# Antibody loop edits against a KaiB domain-containing protein

The site on this KaiB domain-containing protein from Actinomycetes mixes exposed hydrophobic side chains, charged residues and open loop backbone. A binder has to cover the greasy parts while finding partners for any polar groups it takes out of water. The binder here is an antibody Fv with a heavy and a light chain.

Target sequence: MVRDPVAYSFTLYVAGPTERSEAARANLRYLCETRVPGCYEIDVVDVTERPELAEEHRVLATPTVIRHTPPPERRVIGDLESQRSVRALGLPDQGGPPQKRQER

Starting design: VH: EVQLVESGAEVKKPGSSVKVSCKASGYTFTSYSIHWVRQAPGQGLEWMGGIIPLRGDAYYAQKFQGRVTITADESTSTAYMELSSLRSEDTAVYYCARGERFDISRMRVWGQGTTVTVSS VL: QSALTQPASVSGSLGQSVTISCTGTSSDVEHLIAVSWYQQHPGKAPNLMIYETTRASGVSNRFSGSKSGNTASLTISGLQAEDEADYYCSSLTSSFTYVFGGGTKLTVL

Modelled complex:
């Protein structure tokens, strides 16, 4: 790791600038800013540009959000507008103070 | 051009199984999903499941879990759907359809359909 | 009892516009994901018309799709005789399952 680890790490897979992909990007950013401000990283991967990454991570549809940390890995298909999909990401329910990832 | 060619019509007895094939051509078979959708006479479309042949990941509608098996043979570019314990309500046209790369929800190319009749 | 509800039938006269709705009716389809629309003429395989709000290749600009909340709509303007068909919406769920609506028969008067 080149820098200190963050508590929450995501990759958002998109296929070009579709309305659904734009919504997913906006919703993920909003959720992270409200629930884990300052403690997250989001990497956006366009599968039309880097299909090998999507295949390596078994992406079947876009948009797909993968939470890599904290373990275990979580993944959600769609634009994160439903309450069920938001809960599947495992973010804190409330906007409490950010807690940096702890060793252990 | 992308084509999906399904096997011929079948007449089956209740309690038996049927295996429908879907031969793909005109594209890289292992990189795209294949879906199976059935339609009983006078009824709507019903998604049964699908597979991405590259990794062999198959996924099924809950209604068919345990009765349907979807597979793919890379060497022949052919997907298969096998439905077991057949009943008269399984009488339908069975379609295979190809999803777009990395968008399994968009079924752009369809087979012509395989009629399966289950009668005693 | 599809998780996606469509009207069973709609009708319109030549040259008019019609709209077919598709509404998520369960917690599993609380918000529609990757809605697509298919046209099916009798005896033929379904044909992809719209995915999200994008027309599939070769589809007339008389067809348009929209979505608001948990309802998607297919609008067909300038109705023609060949538009008479069955129309299905579909949605992807968050658990990799796929659902079609019950279908809508369009009659052109």
């Amino acid at each position: 790791m080149v820098r200190d680890p963050v508590a929450y790490s995501f990759t958002l897979y998109v296929a070009g600038p579709t309305e659904r992909s734009e919504a997913a990007r906006a919703n993920l950013r909003y959720l992270c800013e409200t629930r884990v401000p300052g403690c997250y990283e989001i990497d956006v991967v366009d599968v039309t540009e880097r299909p090998e990454l999507a295949e390596e991570h078994r992406v079947l549809a876009t948009p797909t959000v993968i939470r890599h940390t904290p373990p275990p890995e979580r993944r959600v298909i769609g634009d994160l507008e439903s309450q069920r999909s938001v809960r599947a990401l495992g973010l804190p329910d409330q906007g409490g103070p950010p807690q940096k990832r702890q060793e252990r | 051009e992308v084509q999906l060619v399904e096997s011929g019509a079948e007449v089956k007895k209740p309690g038996s199984s049927v295996k429908v094939s879907c031969k793909a051509s005109g594209y890289t078979f292992t990189s795209y999903s294949i879906h199976w959708v059935r339609q009983a006479p006078g009824q709507g479309l019903e998604w049964m499941g699908g597979i991405i042949p590259l990794r062999g990941d198959a996924y099924y509608a809950q209604k068919f879990q345990g009765r349907v098996t979807i597979t793919a043979d890379e060497s022949t570019s052919t997907a298969y759907m096998e439905l077991s314990s057949l009943r008269s309500e399984d009488t339908a046209v069975y379609y295979c359809a190809r999803g777009e790369r990395f968008d399994i929800s968009r079924m752009r190319v369809w087979g012509q359909g395989t009629t399966v009749t289950v009668s005693s | 009892q599809s998780a996606l509800t469509q009207p069973a039938s709609v009708s319109g006269s030549l040259g008019q516009s019609v709209t077919i709705s598709c509404t998520g009716t369960s917690s599993d389809v609380e918000h529609l994901i990757a809605v697509s629309w298919y046209q099916q003429h009798p005896g033929k395989a379904p044909n992809l018309m719209i995915y999200e709000t994008t027309r599939a290749s070769g589809v007339s600009n008389r067809f348009s799709g929209s979505k608001s909340g948990n309802t998607a709509s297919l609008t067909i303007s300038g109705l023609q005789a060949e538009d008479e068909a069955d129309y299905y919406c579909s949605s992807l769920t968050s658990s990799f399952t796929y659902v079609f609506g019950g279908g809508t028969k369009l009659t052109v008067l």

Every structure and outcome below is predicted, and none is measured. Residues are numbered sequentially along each chain, not by an antibody convention. Each step edits the current lead, initially the starting design, and is compared with it.

## Step 1: light A34L

Light A34L scores above the starting design and becomes the current lead. In CDR-L1, alanine only grazes target R20, whereas leucine rests against target I77. Light L92 also reaches I77, and heavy D103 gains a backbone hydrogen bond to target L60. The larger side chain probably helps enclose the exposed isoleucine.

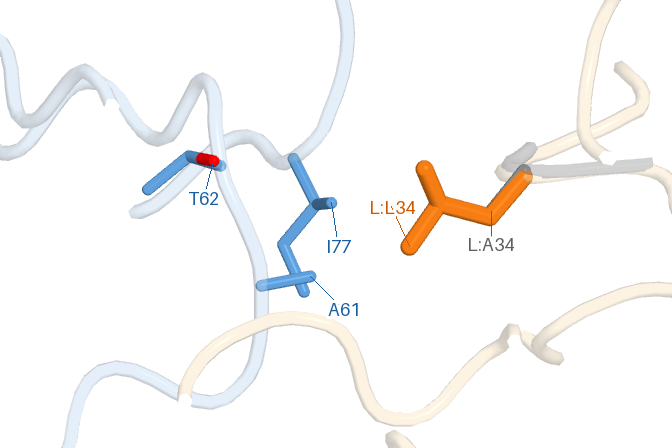
Light A34L near target A61, T62 and I77, with the old binder laid onto the new pose: old side chain gray, new one orange, target residues blue. Only one of the repeated predictions is pictured each time, with dashes for its possible hydrogen bonds; a bond that most other predictions lack is treated as absent in the text.

## Step 2: light H31S + light E52Q

Light H31S + light E52Q leaves predicted binding about the same, so the current lead stays. Serine gives up histidine's packing against target S82. In CDR-L2, glutamine replaces a salt bridge to target R20 with a hydrogen bond. Neither original contact appears essential.

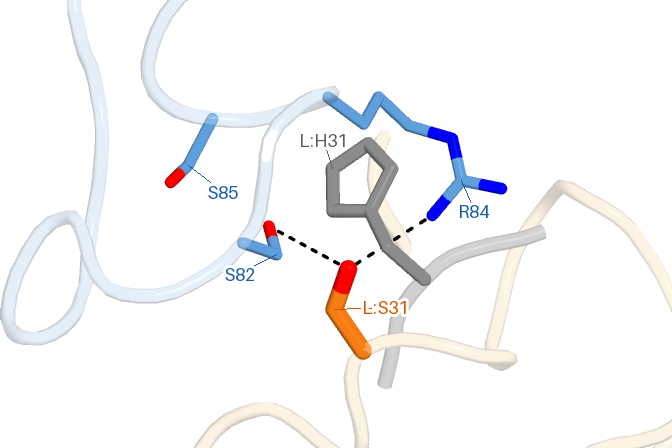
Light H31S with target S82, R84 and S85.

## Step 3: heavy S31P + light H31Y

With heavy S31P + light H31Y, predicted binding is stronger, and both edits carry forward. In CDR-H1, proline only brushes target E55, as serine does. Tyrosine moves the light chain's contact from target S82 to the helix residues R84 and S85. Light E52 loses its salt bridge to target R20, while light K67 is relieved of a like-charge encounter with that arginine. The new ring packing may help, but neither edit is tested alone.

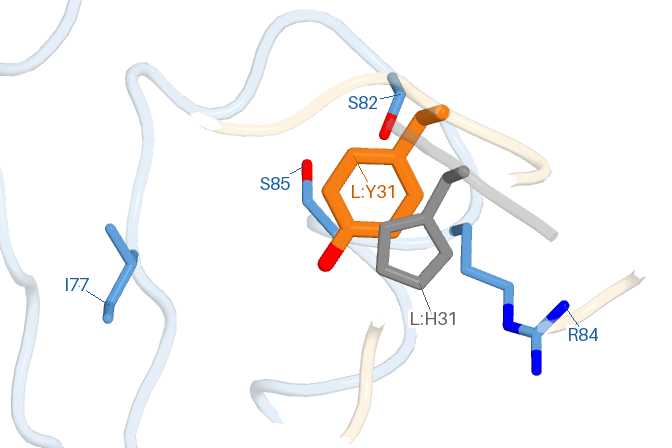
Light H31Y with target I77, S82, R84 and S85.

## Step 4: heavy P31V

Heavy P31V scores level with the current lead and is not kept. Valine, like proline, hardly reaches target E55, which suggests that proline's rigid ring is not needed here.

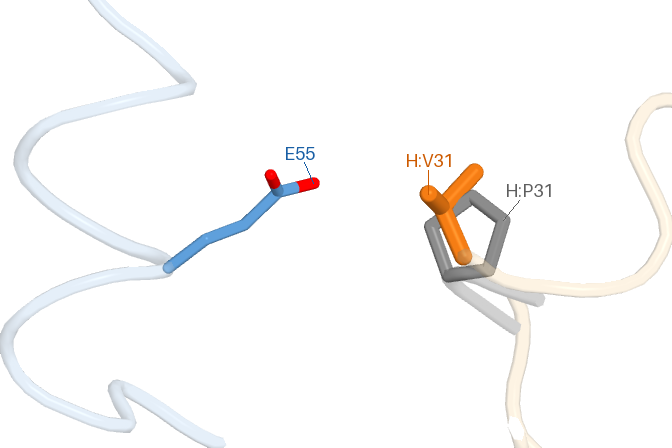
Heavy P31V beside target E55.

## Step 5: light Y31T

Light Y31T makes no clear difference, and tyrosine stays. Threonine lies against target S82 and R84 instead of R84 and S85. A small polar side chain seems to serve this edge as well as an aromatic one.

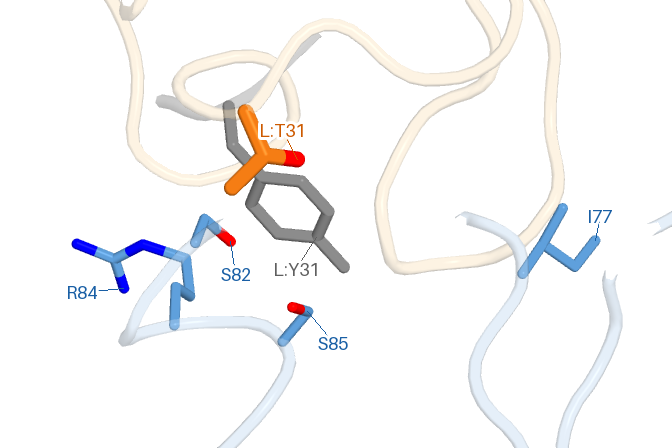
Light Y31T with target I77, S82, R84 and S85.

## Step 6: light S27Q

Predicted binding holds steady with light S27Q, which is set aside. The CDR-L1 serine has a backbone hydrogen bond with target R84, while glutamine makes no lasting contact. That bond appears to contribute little.

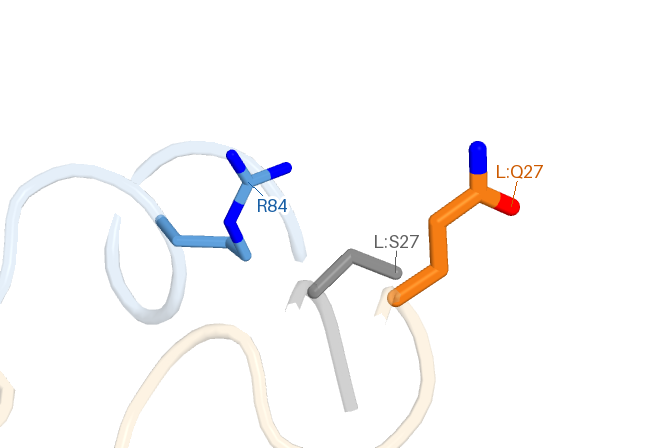
Light S27Q beside target R84.

## Step 7: heavy R55E + light E52W

Heavy R55E + light E52W scores below the current lead and is dropped. In CDR-H2, glutamate turns a like-charge approach to target R58 into a salt bridge, but loses arginine's hydrogen bond to the backbone of target E55. Tryptophan adds packing against target R20 and D79. These mostly attractive contacts do not explain the decline, and either edit could be responsible.

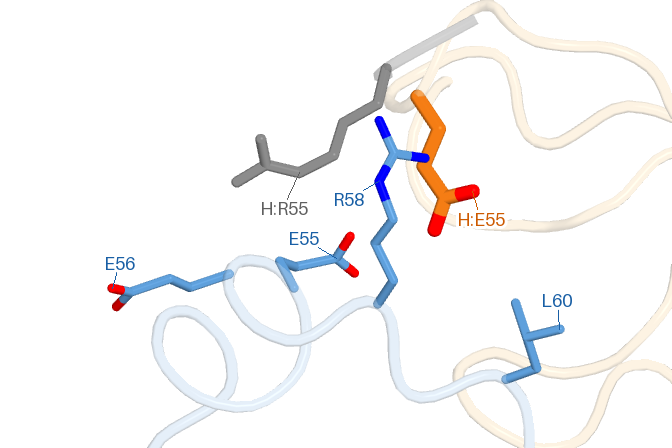
Heavy R55E with target E55, E56, R58 and L60.

## Step 8: heavy D103G

Heavy D103G makes predicted binding far weaker and is discarded. The CDR-H3 aspartate pairs backbone to backbone with target L60. The glycine variant has no reliable modelled placement, so its contacts cannot be read. Glycine could form the same bond, but its flexibility may unsettle the loop that presents it.

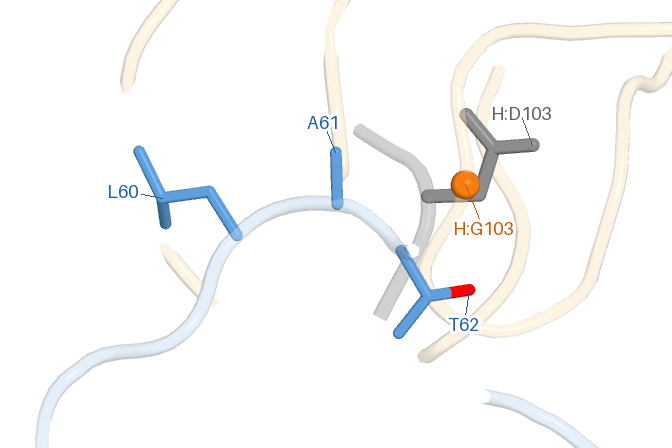
Heavy D103G with target L60, A61 and T62.

## Step 9: light Y31D

Light Y31D scores on a par with the current lead, which stands. Aspartate keeps the packing against target R84 and adds a salt bridge to it, but lets go of target S85. The new attraction may simply offset the lost contact and the cost of desolvating the charges.

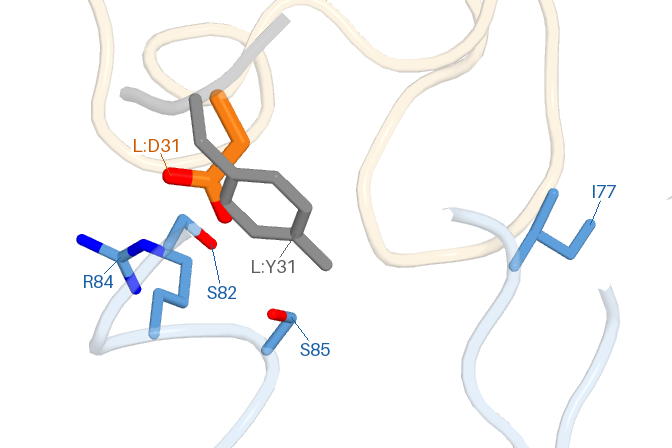
Light Y31D with target I77, S82, R84 and S85.

## Step 10: heavy D57G + light E52R

Heavy D57G + light E52R leaves predicted binding essentially unchanged, and neither edit is kept. Glycine removes a CDR-H2 salt bridge to target R58, while heavy R55 gains one to target E55 and hydrogen bonds to the backbone of target R58 and V59. The new light arginine lies against target R20, despite their like charges, and bonds to the backbone of target T62. Gains and losses plausibly cancel.

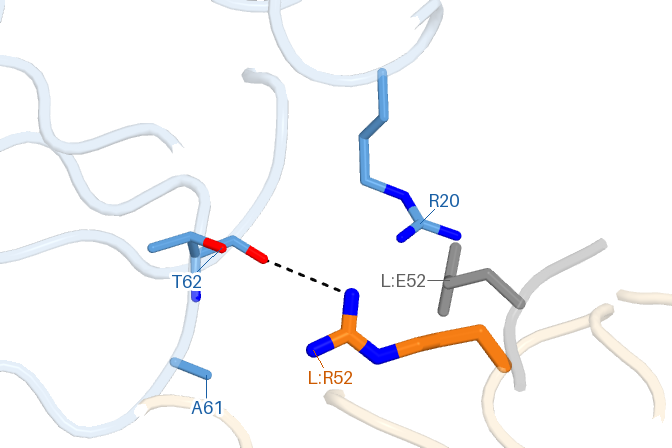
Light E52R with target R20, A61 and T62.

## Step 11: heavy P31R

Heavy P31R roughly ties with the current lead, so proline remains. Arginine turns a glancing contact with target E55 into packing and a salt bridge. Light E52 regains its bridge to target R20, although light K67 again nears that positive charge. An extra ion pair at this position seems to buy little.

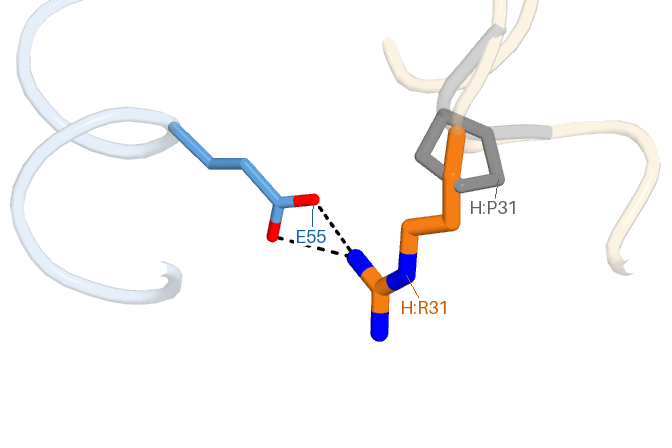
Heavy P31R beside target E55.

## Step 12: heavy I104D

Heavy I104D scores far below the current lead and is dropped. Both CDR-H3 residues touch target L60 and share a backbone hydrogen bond with it, so the contacts alone do not explain the fall. The likely cause is that a carboxylate pressed against leucine sheds water without gaining a polar partner.

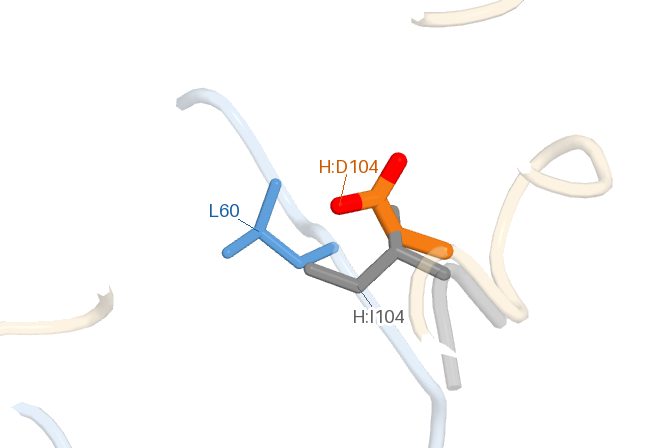
Heavy I104D beside target L60.

## Step 13: heavy F102N

Predicted binding is weaker with heavy F102N, and phenylalanine stays. Its CDR-H3 ring spans target V47, P51, A54, E55 and V59. Asparagine keeps only V47, and the backbone hydrogen bond moves from target T62 to A61. The small amide probably leaves this largely nonpolar pocket underfilled, even though heavy R101 now reaches target P51.

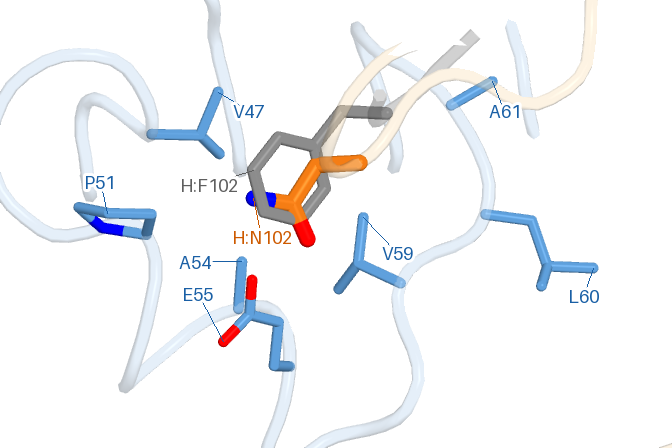
Heavy F102N with target V47, P51, A54, E55, V59, L60 and A61.

## Step 14: heavy R101I + light F96D

Heavy R101I + light F96D scores far below the current lead, and both edits are discarded. Isoleucine trades a CDR-H3 salt bridge to target E55 for packing against target V47 and T48. In CDR-L3, phenylalanine's contact with target I77 gives way to an aspartate against target L60. The binder shifts, breaking the backbone bonds from heavy F102 to target T62 and from heavy D103 to target L60. This step alone cannot divide the cost between the edits.

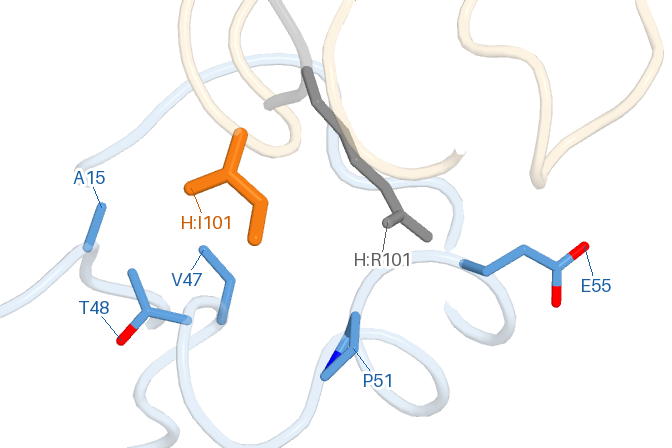
Heavy R101I with target A15, V47, T48, P51 and E55.

## Step 15: heavy F102M + light E52Q

Heavy F102M + light E52Q gives weaker predicted binding and is not kept. Methionine covers much of phenylalanine's pocket but misses target P51 and loses the backbone bond to target T62. Glutamine packs and hydrogen bonds with target R20. Methionine is the likelier cause, since light E52Q is part of the neutral pair in step 2, although neither edit is isolated.

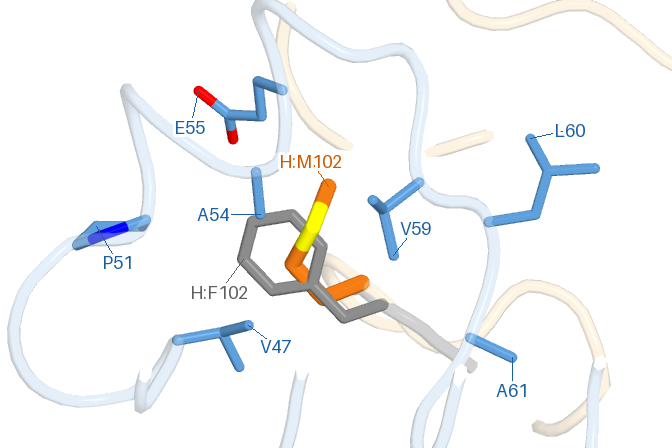
Heavy F102M with target V47, P51, A54, E55, V59, L60 and A61.

## Step 16: light Y31R

Light Y31R scores below the current lead, so tyrosine is retained. Arginine touches target S82 and loses R84 and S85. Threonine and aspartate both keep contact with target R84 and are tolerated, so repulsion from that arginine is a reasonable explanation.

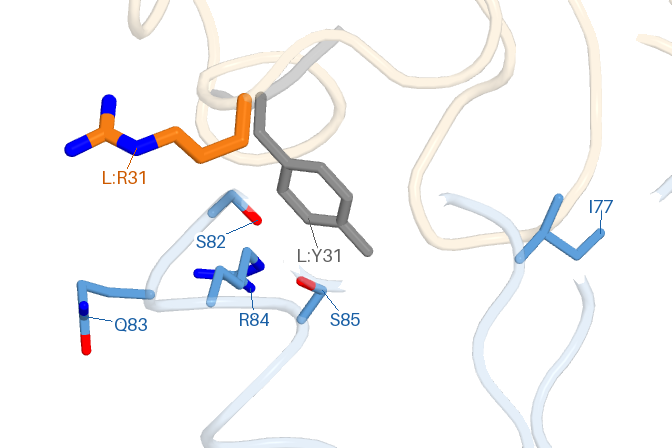
Light Y31R with target I77, S82, Q83, R84 and S85.

## Step 17: heavy R101I

With heavy R101I alone, predicted binding is weaker, and the edit is dropped. Isoleucine meets target T48 and forfeits the salt bridge to target E55. Heavy F102 again switches its backbone bond from target T62 to A61, and heavy D103 loses its bond to target L60. Arginine thus seems to hold CDR-H3 in register. The larger fall in step 14 suggests that light F96D adds its own penalty.

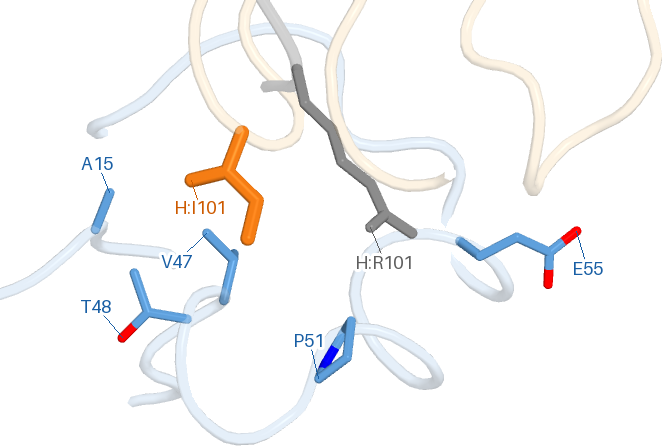
Heavy R101I with target A15, V47, T48, P51 and E55.

## Step 18: heavy R55Y

Heavy R55Y scores above the current lead and replaces it. Arginine bonds to the backbone of target E55 but sits close to the positive target R58. Tyrosine lies across target E55, R58, V59 and L60, with a backbone hydrogen bond involving R58 and a bond to the backbone of V59. Broader packing and relief of repulsion probably outweigh the lost salt bridge between heavy D57 and target R58.

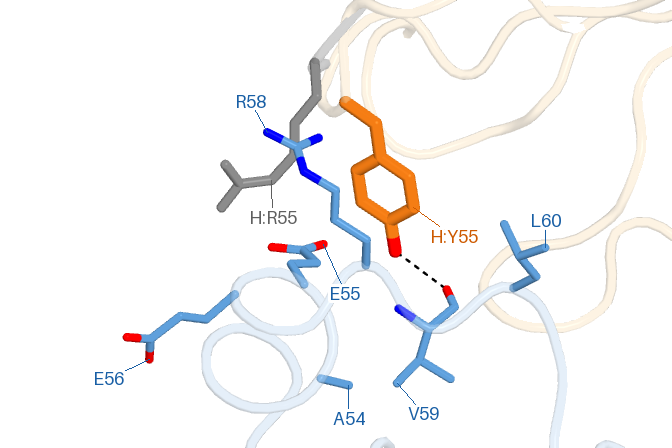
Heavy R55Y with target A54, E55, E56, R58, V59 and L60.

## The resulting design

The best design carries heavy S31P + heavy R55Y + light H31Y + light A34L. It scores far above the start, and its interface is modelled with confidence.

Final sequences: VH: EVQLVESGAEVKKPGSSVKVSCKASGYTFTPYSIHWVRQAPGQGLEWMGGIIPLYGDAYYAQKFQGRVTITADESTSTAYMELSSLRSEDTAVYYCARGERFDISRMRVWGQGTTVTVSS VL: QSALTQPASVSGSLGQSVTISCTGTSSDVEYLILVSWYQQHPGKAPNLMIYETTRASGVSNRFSGSKSGNTASLTISGLQAEDEADYYCSSLTSSFTYVFGGGTKLTVL

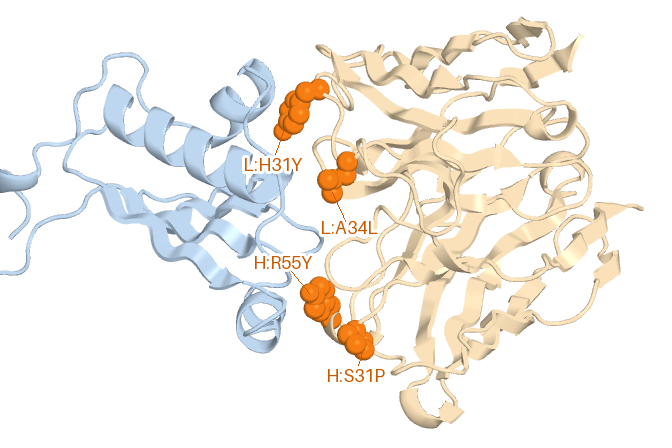
The whole final complex, with the target pale blue, the binder pale orange and side chains that differ from the start as orange spheres.

## What this target wants from a binder

The predictions favor a CDR-H3 that pairs its backbone with target L60 and T62. Heavy R101 supplies a positive charge for target E55, and heavy F102 an aromatic ring for the pocket around target V47, P51 and V59. Heavy D103 fares far better than glycine, and heavy I104 gives target L60 a hydrophobic partner.

Around this core, they favor a neutral aromatic, tyrosine, at heavy position 55, and nonpolar cover for target I77 from light I33, L34 and F96. Heavy position 31 accepts varied side chains, while light position 31 takes tyrosine, threonine or aspartate.

They disfavor a carboxylate against target L60, a smaller or more flexible replacement for heavy F102, removal of heavy R101, and arginine at light position 31 near target R84. Extra salt bridges at the rim bring no clear gain in predicted binding.